# Designing an antibody against a Pirellulaceae cytoplasmic protein

Our target is a cytoplasmic protein from Pirellulaceae, possibly just one domain of it: MIVPHMQLRPSTLRAIVLEFVTRDGTDHSIVETRVGQILAQLSAELVELDFDDASQSCNIVLKSHR

We start from this antibody Fv, numbered sequentially along each chain: VH: QVQLVQSGAEVKKPGSSVKVSCKASGGSFSNYGISWVRQAPGQGLEWMGGIISILGTINYAQKFQGRVTITADESTSTAYMELSSLRSEDTAVYYCARGESEWFAFSFWGQGTLVTVSS VL: DIQMTQSPSSLSASVGDRVTITCRASQSGIFFLNWYQQKPGKAPKLLIYADEDLASGVPSRFSGSGSGTDFTLTISSLQPEDFATYYCQQFYKLKYTFGQGTKVEIK

A model of the two together, with the target as the first chain:
């Protein structure tokens, strides 16, 4: 269920994050900022991609301490 | 169009400090970070540190941790880099550059500030 | 901090040659690779972002490719204005790292 985001193509990763940001009707004026925040959080290993088989979608979830 | 304008060249003695400014015009820091990159004569580019504005964090390369301080004044759209305990090997051109929020690429660069450290 | 190693450190080539520059990361999973061109006395100029996308105004003879730890900048037919130093750059764990540079000189 955890997707290794560092092994995705940049365009694929951005598309996943963009879908997540816009999934609930995010205000257009903040979409770029929200996408950048999540990409930076992924880079800092604060969050990770979790694929949910039930919904067939990726979610951005807090990374458990390992 | 965003322009980054840096303060002028400086000559410093070993052991002193230098503070370089970088003023953004035609835009702001709010969605983008400012990084500092230096280049010693005949050498490559070396990232020193930068502000990740969308997270409100400041990050430094390990080599410069403890000697460099990066600050910003959003009211004037100006970033600052201060390097302490200067040595002759700190002689370099110091660039500020704006990082992209999505791709973390430096699309805009200042003109560079030559800092010469000599006795 | 991630180390970025470019190969070769310098090369000599003629106008019209295909030039290939490589950039290797010290660990896998680096976050977006970008390429810059720098001419003497000038600030670097962004050429390629996100591994393969051309920056605005960059000629199509430039291309980027690669994944994981190994990335490549290719100039399909070298032009006189392409003699410069080229740098790769990555962003990972909120830090940037540049490669040491590759100087492309006229033969």
């Amino acid at each position: 269920m955890i997707v290794p985001h560092m092994q995705l193509r940049p365009s694929t990763l951005r598309a996943i994050v963009l879908e997540f940001v816009t999934r609930d009707g995010t205000d257009h004026s903040i979409v770029e900022t929200r996408v950048g925040q999540i990409l930076a959080q992924l880079s800092a290993e604060l969050v990770e991609l979790d694929f949910d088989d039930a919904s067939q979608s990726c979610n951005i979830v807090l990374k458990s301490h390992r | 169009q965003v322009q980054l304008v840096q303060s002028g060249a400086e000559v410093k003695k070993p052991g002193s400090s230098v503070k370089v400014s970088c003023k953004a015009s035609g835009g702001s820091f709010s969605n983008y970070g400012i990084s500092w990159v230096r280049q010693a004569p005949g050498q490559g580019l070396e990232w020193m540190g930068g502000i990740i504005s969308i997270l409100g964090t400041i990050n430094y390369a390990q080599k410069f941790q403890g000697r460099v301080t990066i600050t910003a004044d959003e009211s004037t759209s100006t970033a600052y880099m201060e390097l302490s305990s200067l040595r002759s090997e700190d002689t370099a051109v110091y660039y500020c550059a704006r990082g992209e929020s999505e791709w973390f690429a430096f699309s805009f660069w200042g003109q560079g500030t030559l800092v010469t450290v000599s006795s | 901090d991630i180390q970025m190693t470019q190969s070769p450190s310098s090369l000599s080539a003629s106008v019209g040659d295909r030039v290939t520059i490589t950039c290797r990361a010290s660990q896998s999973g680096i976050f977006f690779l970008n390429w810059y061109q720098q001419k003497p006395g000038k600030a670097p100029k962004l050429l390629i972002y996100a591994d393969e996308d051309l920056a605005s105004g960059v000629p199509s003879r430039f291309s980027g490719s690669g994944s994981g730890t190994d990335f490549t900048l290719t100039i399909s037919s070298l032009q006189p204005e392409d003699f410069a130093t080229y740098y790769c750059q990555q962003f990972y764990k909120l830090k940037y790292t540049f490669g040491q540079g590759t100087k492309v000189e006229i033969k």

Every structure and every effect on binding here is a computer prediction, not a measurement.

## Contacts from both chains

We begin with heavy-chain I54N+S101L and light-chain I30S+F31N. The model cannot place the starting antibody reliably, so the old residues have no contacts we can describe. The predicted outcome for engagement of the target is an improvement, and this becomes the best design so far.

Heavy-chain N54 hydrogen-bonds to the backbone of target G36 and rests against Q37 and A40, while heavy-chain L101 meets target E32. Light-chain N31 hydrogen-bonds to the target backbone at H5 and L8, and light-chain S30 finds no lasting partner. Asparagine's amide suits exposed backbone, so these bonds may fix the orientation, though we cannot divide the credit among the mutations.

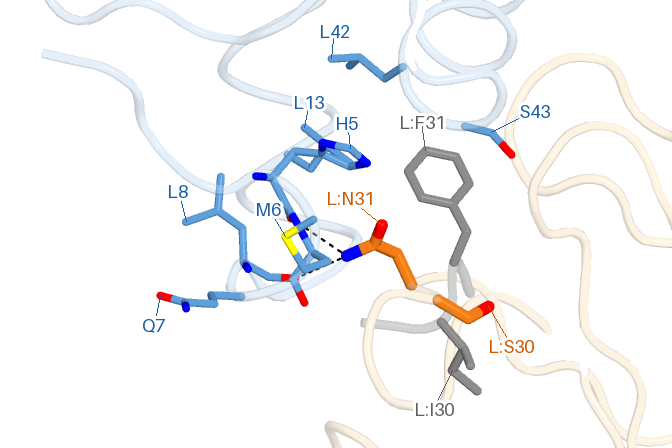
Light-chain I30S+F31N near target H5, Q7, L8 and L13, with old side chains gray, new ones orange and target residues blue. The close-ups each come from a single predicted structure, whose polar contacts are dashed; a bond that most other predictions lack is treated as absent in the text.

## Around target P10 and S43

Next comes light-chain D51L, in CDR-L2, where the aspartate lies against target P10. Introducing it raises the predicted affinity, so we keep it.

The leucine touches the same proline, and a hydrocarbon side chain probably suits that nonpolar ring better than a charge that must shed water. Nearby, heavy-chain W103 reaches target S11, and light-chain N31 meets target P10 and moves a hydrogen bond from H5 to Q7.

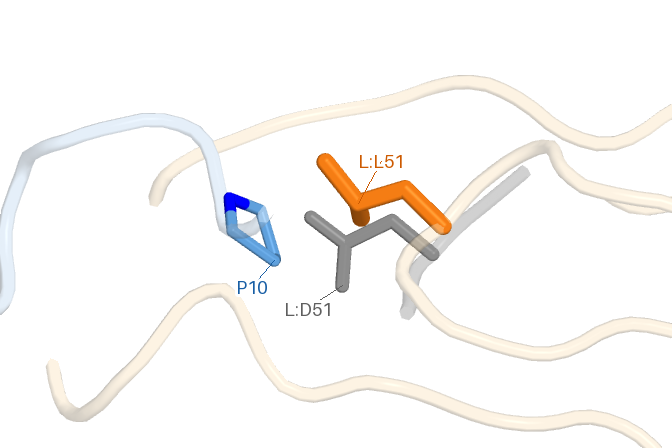
Light-chain D51L beside target P10.

Now consider light-chain F32Y+F91W. F32 sits against target P10 and L13, and F91 only grazes target S43. Judged against the best design so far, the pair confers improved binding in the model, and both carry forward.

Y32 keeps the same partners, while W91 presses against target S43 and hydrogen-bonds to it. Light-chain L94 also reaches S43, although light-chain L51 leaves target P10. Tryptophan's larger ring and its NH offer a plausible explanation, but neither mutation is tested alone.

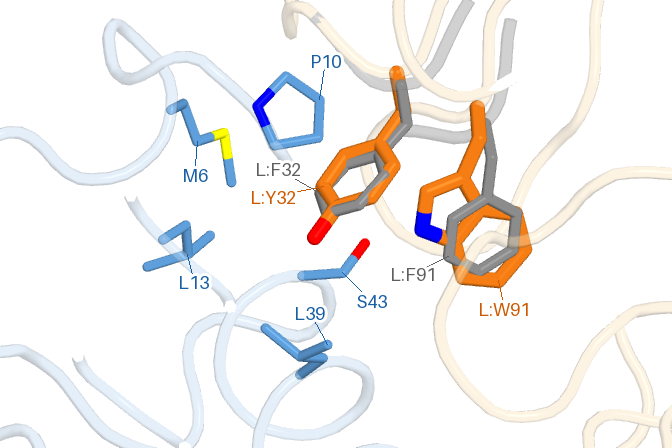
Light-chain F32Y+F91W with target M6, P10, L13, L39 and S43.

Take heavy-chain L55Y+E102R with light-chain N31F+A50L. On the heavy chain, L55 covers target A40 and Q41, and E102 forms a salt bridge with target R14. On the light chain, N31 bonds to the backbone of target Q7 and L8, and A50 touches target P10. Given these mutations, the model expects greatly diminished binding, and we set them aside.

No reliable pose emerges. Facing an arginine with another arginine could be responsible, as could losing the amide or crowding the interface with larger side chains.

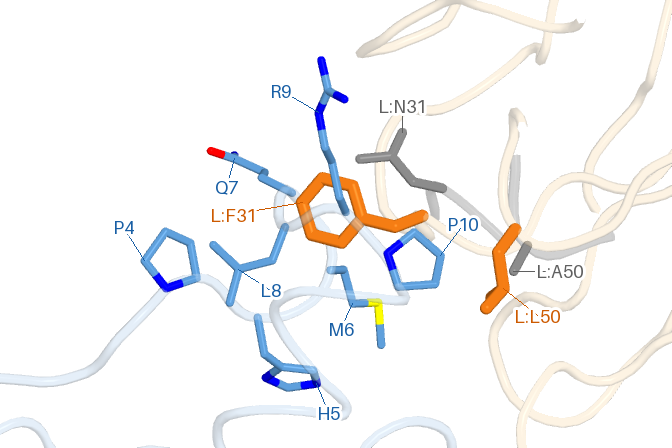
Light-chain N31F+A50L, laid onto the earlier design's pose, beside target P4 through P10.

The next variant pairs heavy-chain L101T with light-chain N31F. The leucine leans on target E32, and the asparagine holds the target's Q7 and L8 backbone. This yields a binder predicted to grip less firmly than the best design so far, which stays in place.

Heavy-chain T101 just brushes target R14. Light-chain F31 lies along target Q7 through P10, but its ring cannot make the amide's hydrogen bonds. The pose shifts, and heavy-chain N54 loses its bond to target G36. The new packing apparently fails to compensate, though either mutation could contribute.

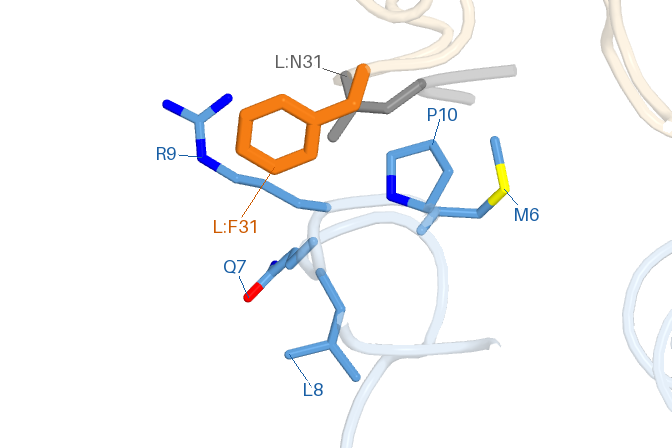
Light-chain N31F alongside target M6 through P10.

What about light-chain A50V+Y92F? A50 touches target P10, and Y92 rests on target M6. The predicted outcome for engagement is a large loss, so neither is kept.

Both changes look conservative, yet the model can no longer settle on a pose. Valine's branching or the missing tyrosine hydroxyl might matter, but the known contacts do not explain a loss this large.

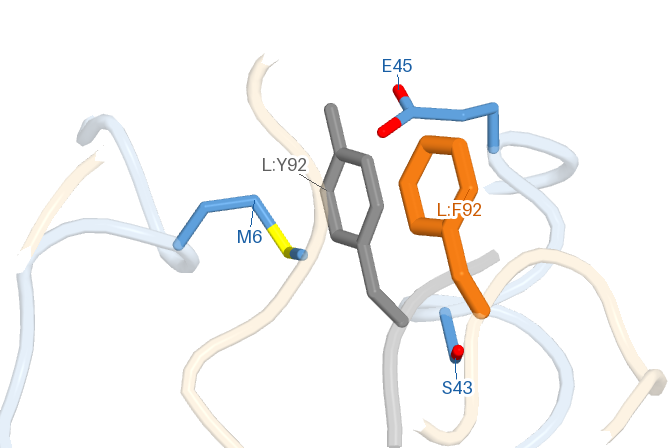
Light-chain Y92F with target M6, S43 and E45.

We turn to light-chain L94P, in CDR-L3. The leucine contacts target S43 and A44, and its backbone hydrogen-bonds to S43. Introducing proline sharply lowers the predicted affinity, and leucine stays.

Here a single mutation leaves us without a dependable pose. Proline has no backbone NH and restricts the loop's shape, so it probably disrupts the geometry that bond requires.

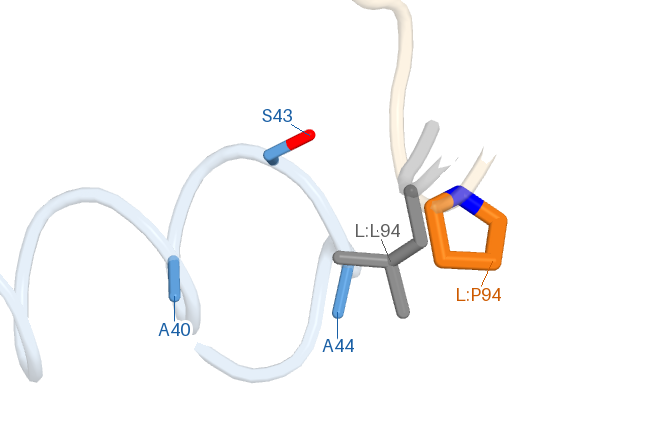
Light-chain L94P, laid onto the earlier design's pose, near target A40, S43 and A44.

## Charged and aromatic contacts

Heavy-chain E102G sits in CDR-H3. The glutamate pairs with target R14 and touches V35, but also lies close to the like-charged target E32. Judged against the best design so far, glycine confers much weaker predicted binding, and we discard it.

G102 barely reaches target G36 and L39. Heavy-chain N54 also loses its hydrogen bond, and heavy-chain L55 leaves target Q41. The salt bridge and packing seem worth more than any relief from repulsion, and glycine may loosen the loop too.

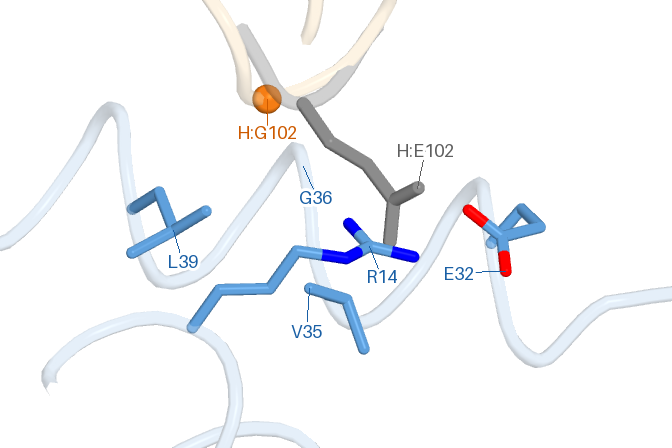
Heavy-chain E102G among target R14, E32, V35, G36 and L39.

Now we combine heavy-chain L101R with light-chain S30R+Y32F+E52D. Heavy-chain L101 touches target E32. On the light chain, S30 grazes target M6, Y32 covers target P10 and L13, and E52 forms a salt bridge with target R9. Given this set, the model expects binding to fall steeply, and none of it carries forward.

There is no trustworthy pose to inspect. The shorter aspartate may miss target R9, or the added arginines may not fit, but we cannot single out a cause.

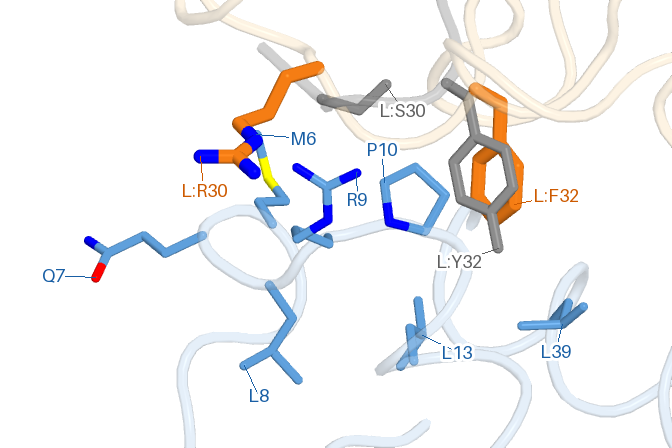
Light-chain S30R+Y32F with target M6 through P10, L13 and L39.

Next is heavy-chain I52T with light-chain Y32F. The isoleucine has no lasting target contact, and the tyrosine lies on target P10 and L13. This yields a binder predicted to grip more firmly, our new best design so far.

Heavy-chain T52 skims target A40, and light-chain F32 keeps the tyrosine's partners, so the hydroxyl appears dispensable. Heavy-chain F104 gains target G36, while light-chain L51 regains target P10 and light-chain W91 reaches target A40. A few other contacts lapse. The benefit may come from this resettling, with no clear credit to either mutation.

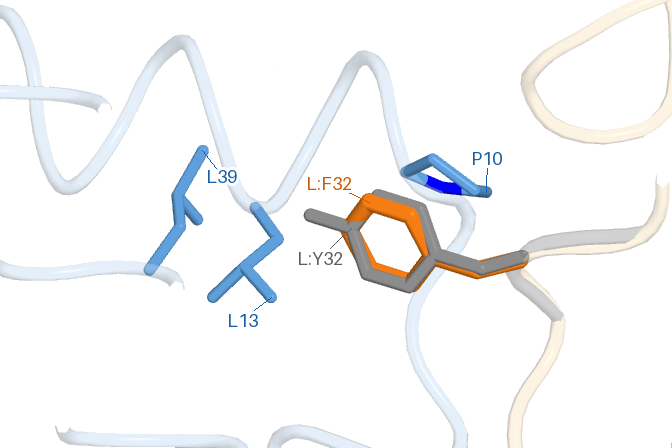
Light-chain Y32F against target P10, L13 and L39.

Then we try heavy-chain G99Q+S107D with light-chain F32W. Neither heavy-chain residue steadily touches the target, while F32 covers target P10 and L13. The predicted outcome for engagement is an improvement, and we adopt all three.

Light-chain W32 now extends to target L39 as well, although light-chain N31 loses target P10 and light-chain W91 loses target A40. A broader ring plausibly fills this hydrophobic patch better. The new heavy-chain residues still make no steady contact, but they could help by shaping CDR-H3.

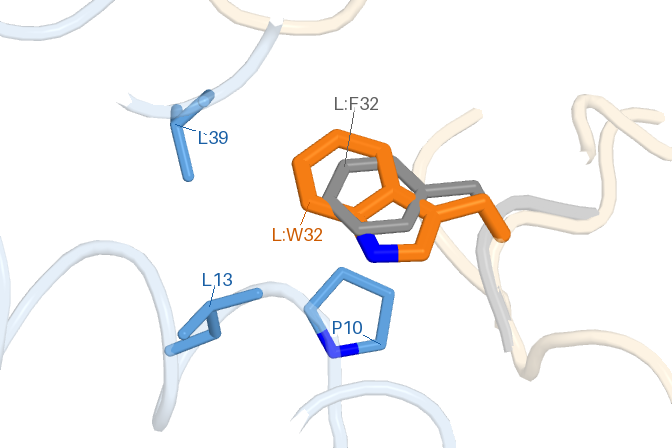
Light-chain F32W against target P10, L13 and L39.

## The CDR3 loops and their neighbours

Consider heavy-chain L55M+W103Y+F104H with light-chain K93S. On the heavy chain, L55 contacts target A40 and Q41, W103 spans target P10, S11 and R14, and F104 covers target G36 and A40. Light-chain K93 forms a salt bridge with target E45 and a backbone hydrogen bond to target S43. Introducing these mutations greatly lowers the predicted affinity, so we drop them.

The model finds no convincing pose. Smaller, more polar rings may cover the target's helices poorly, though the other two mutations could share the blame.

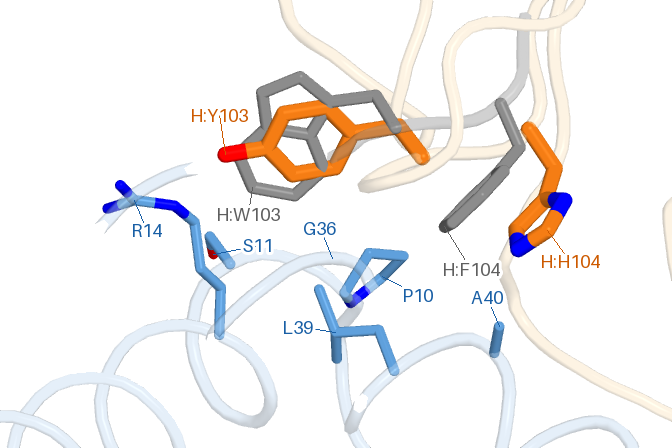
Heavy-chain W103Y+F104H, laid onto the earlier design's pose, near target P10, S11, R14, G36, L39 and A40.

Now take light-chain A50V+W91L, where A50 touches target P10 and W91 presses on target S43. Judged against the best design so far, the pair confers diminished binding in the model and is not retained.

V50 still touches target P10, so valine can be accommodated, but L91 only brushes target M6 and S43. Light-chain K93 loses its bond to S43 and light-chain W32 leaves P10, while light-chain S28 and G29 gain bonds to target Q7. Losing the large ring is a plausible cause, although valine may contribute.

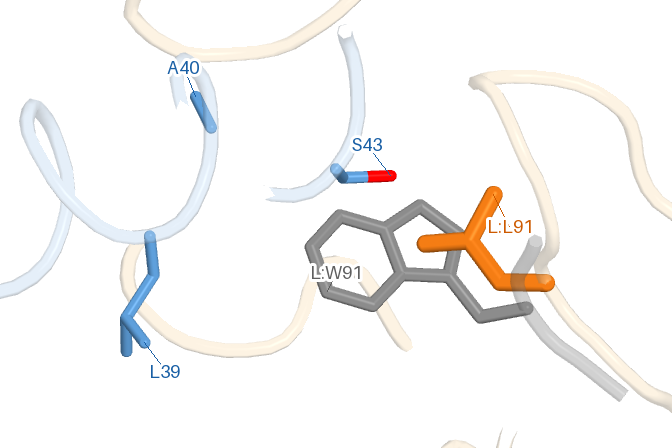
Light-chain W91L near target L39, A40 and S43.

Here is heavy-chain L101G with light-chain K93L. L101 leans on target E32, while K93 pairs with target E45 and bonds through its backbone to target S43. Given both mutations, the model expects essentially unaltered binding, and the best design so far stands.

Heavy-chain G101 barely meets target G36. Light-chain L93 gives up the salt bridge but keeps the backbone bond and still rests on target E45. Neither original side chain seems essential, unless opposing effects cancel.

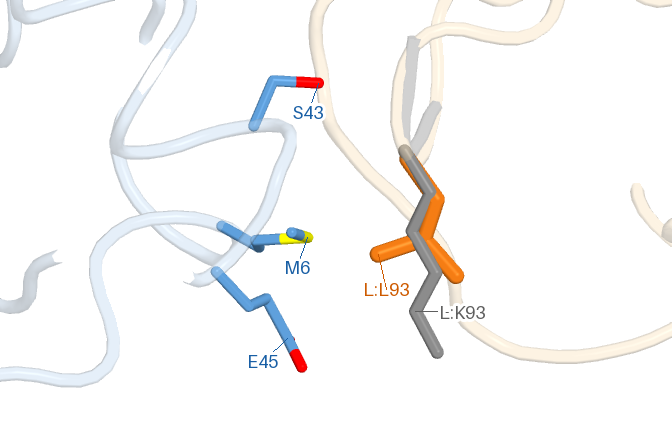
Light-chain K93L with target M6, S43 and E45.

## The target backbone at Q7 and L8

We look at light-chain N31F on its own. The asparagine hydrogen-bonds to the backbone of target Q7 and L8. The mutation yields a binder predicted to grip far less firmly, and asparagine stays.

F31 makes only glancing contact with target M6, L8 and P10. Light-chain W32 also leaves target P10, and heavy-chain L55 and W103 lose target Q41 and S11, respectively. This suggests that the amide's bonds help align the whole interface, and it fits the losses in the earlier variants containing N31F.

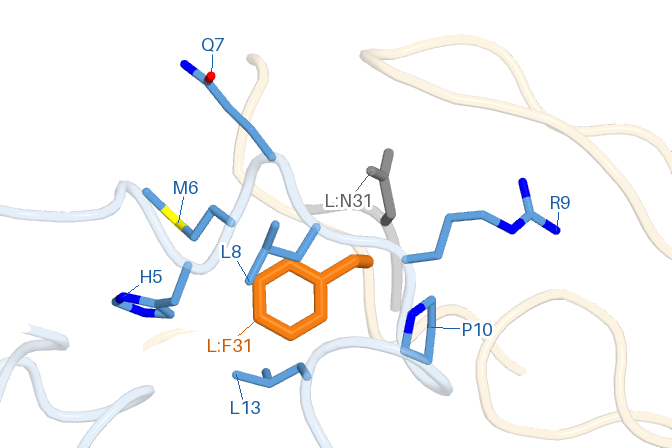
Light-chain N31F beside target H5 through P10 and L13.

## What this target wants

The best design overall carries heavy-chain I52T+I54N+G99Q+S101L+S107D and light-chain I30S+F31N+F32W+D51L+F91W. It has a confidently modelled interface and far better predicted binding than the start.

Its sequence is: VH: QVQLVQSGAEVKKPGSSVKVSCKASGGSFSNYGISWVRQAPGQGLEWMGGITSNLGTINYAQKFQGRVTITADESTSTAYMELSSLRSEDTAVYYCARQELEWFAFDFWGQGTLVTVSS VL: DIQMTQSPSSLSASVGDRVTITCRASQSGSNWLNWYQQKPGKAPKLLIYALEDLASGVPSRFSGSGSGTDFTLTISSLQPEDFATYYCQQWYKLKYTFGQGTKVEIK

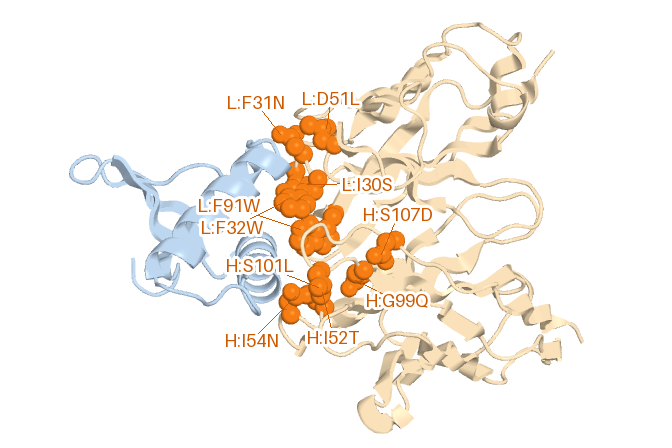
The final complex, with the target pale blue, the binder pale orange and side chains that differ from the start as orange spheres.

Single mutations give the clearest lessons. The predictions favor an asparagine at light-chain 31 for the target's Q7 and L8 backbone, and a glutamate at heavy-chain 102 facing target R14. They also favor leucine over aspartate at light-chain 51, beside target P10, and leucine at light-chain 94, whose backbone bonds to target S43.

With less certainty, they favor large aromatics: light-chain W32 over target P10, L13 and L39, light-chain W91 at target S43, and heavy-chain W103 and F104 against the helices. Heavy-chain N54 supplies a hydrogen bond to target G36, and light-chain E52 a salt bridge to target R9. Heavy-chain 101 and the side chain at light-chain 93 appear more forgiving.

The predictions argue against phenylalanine at light-chain 31, glycine at heavy-chain 102 and proline at light-chain 94. They also suggest caution in enlarging light-chain A50 or shrinking the tryptophans, changes seen only in combinations.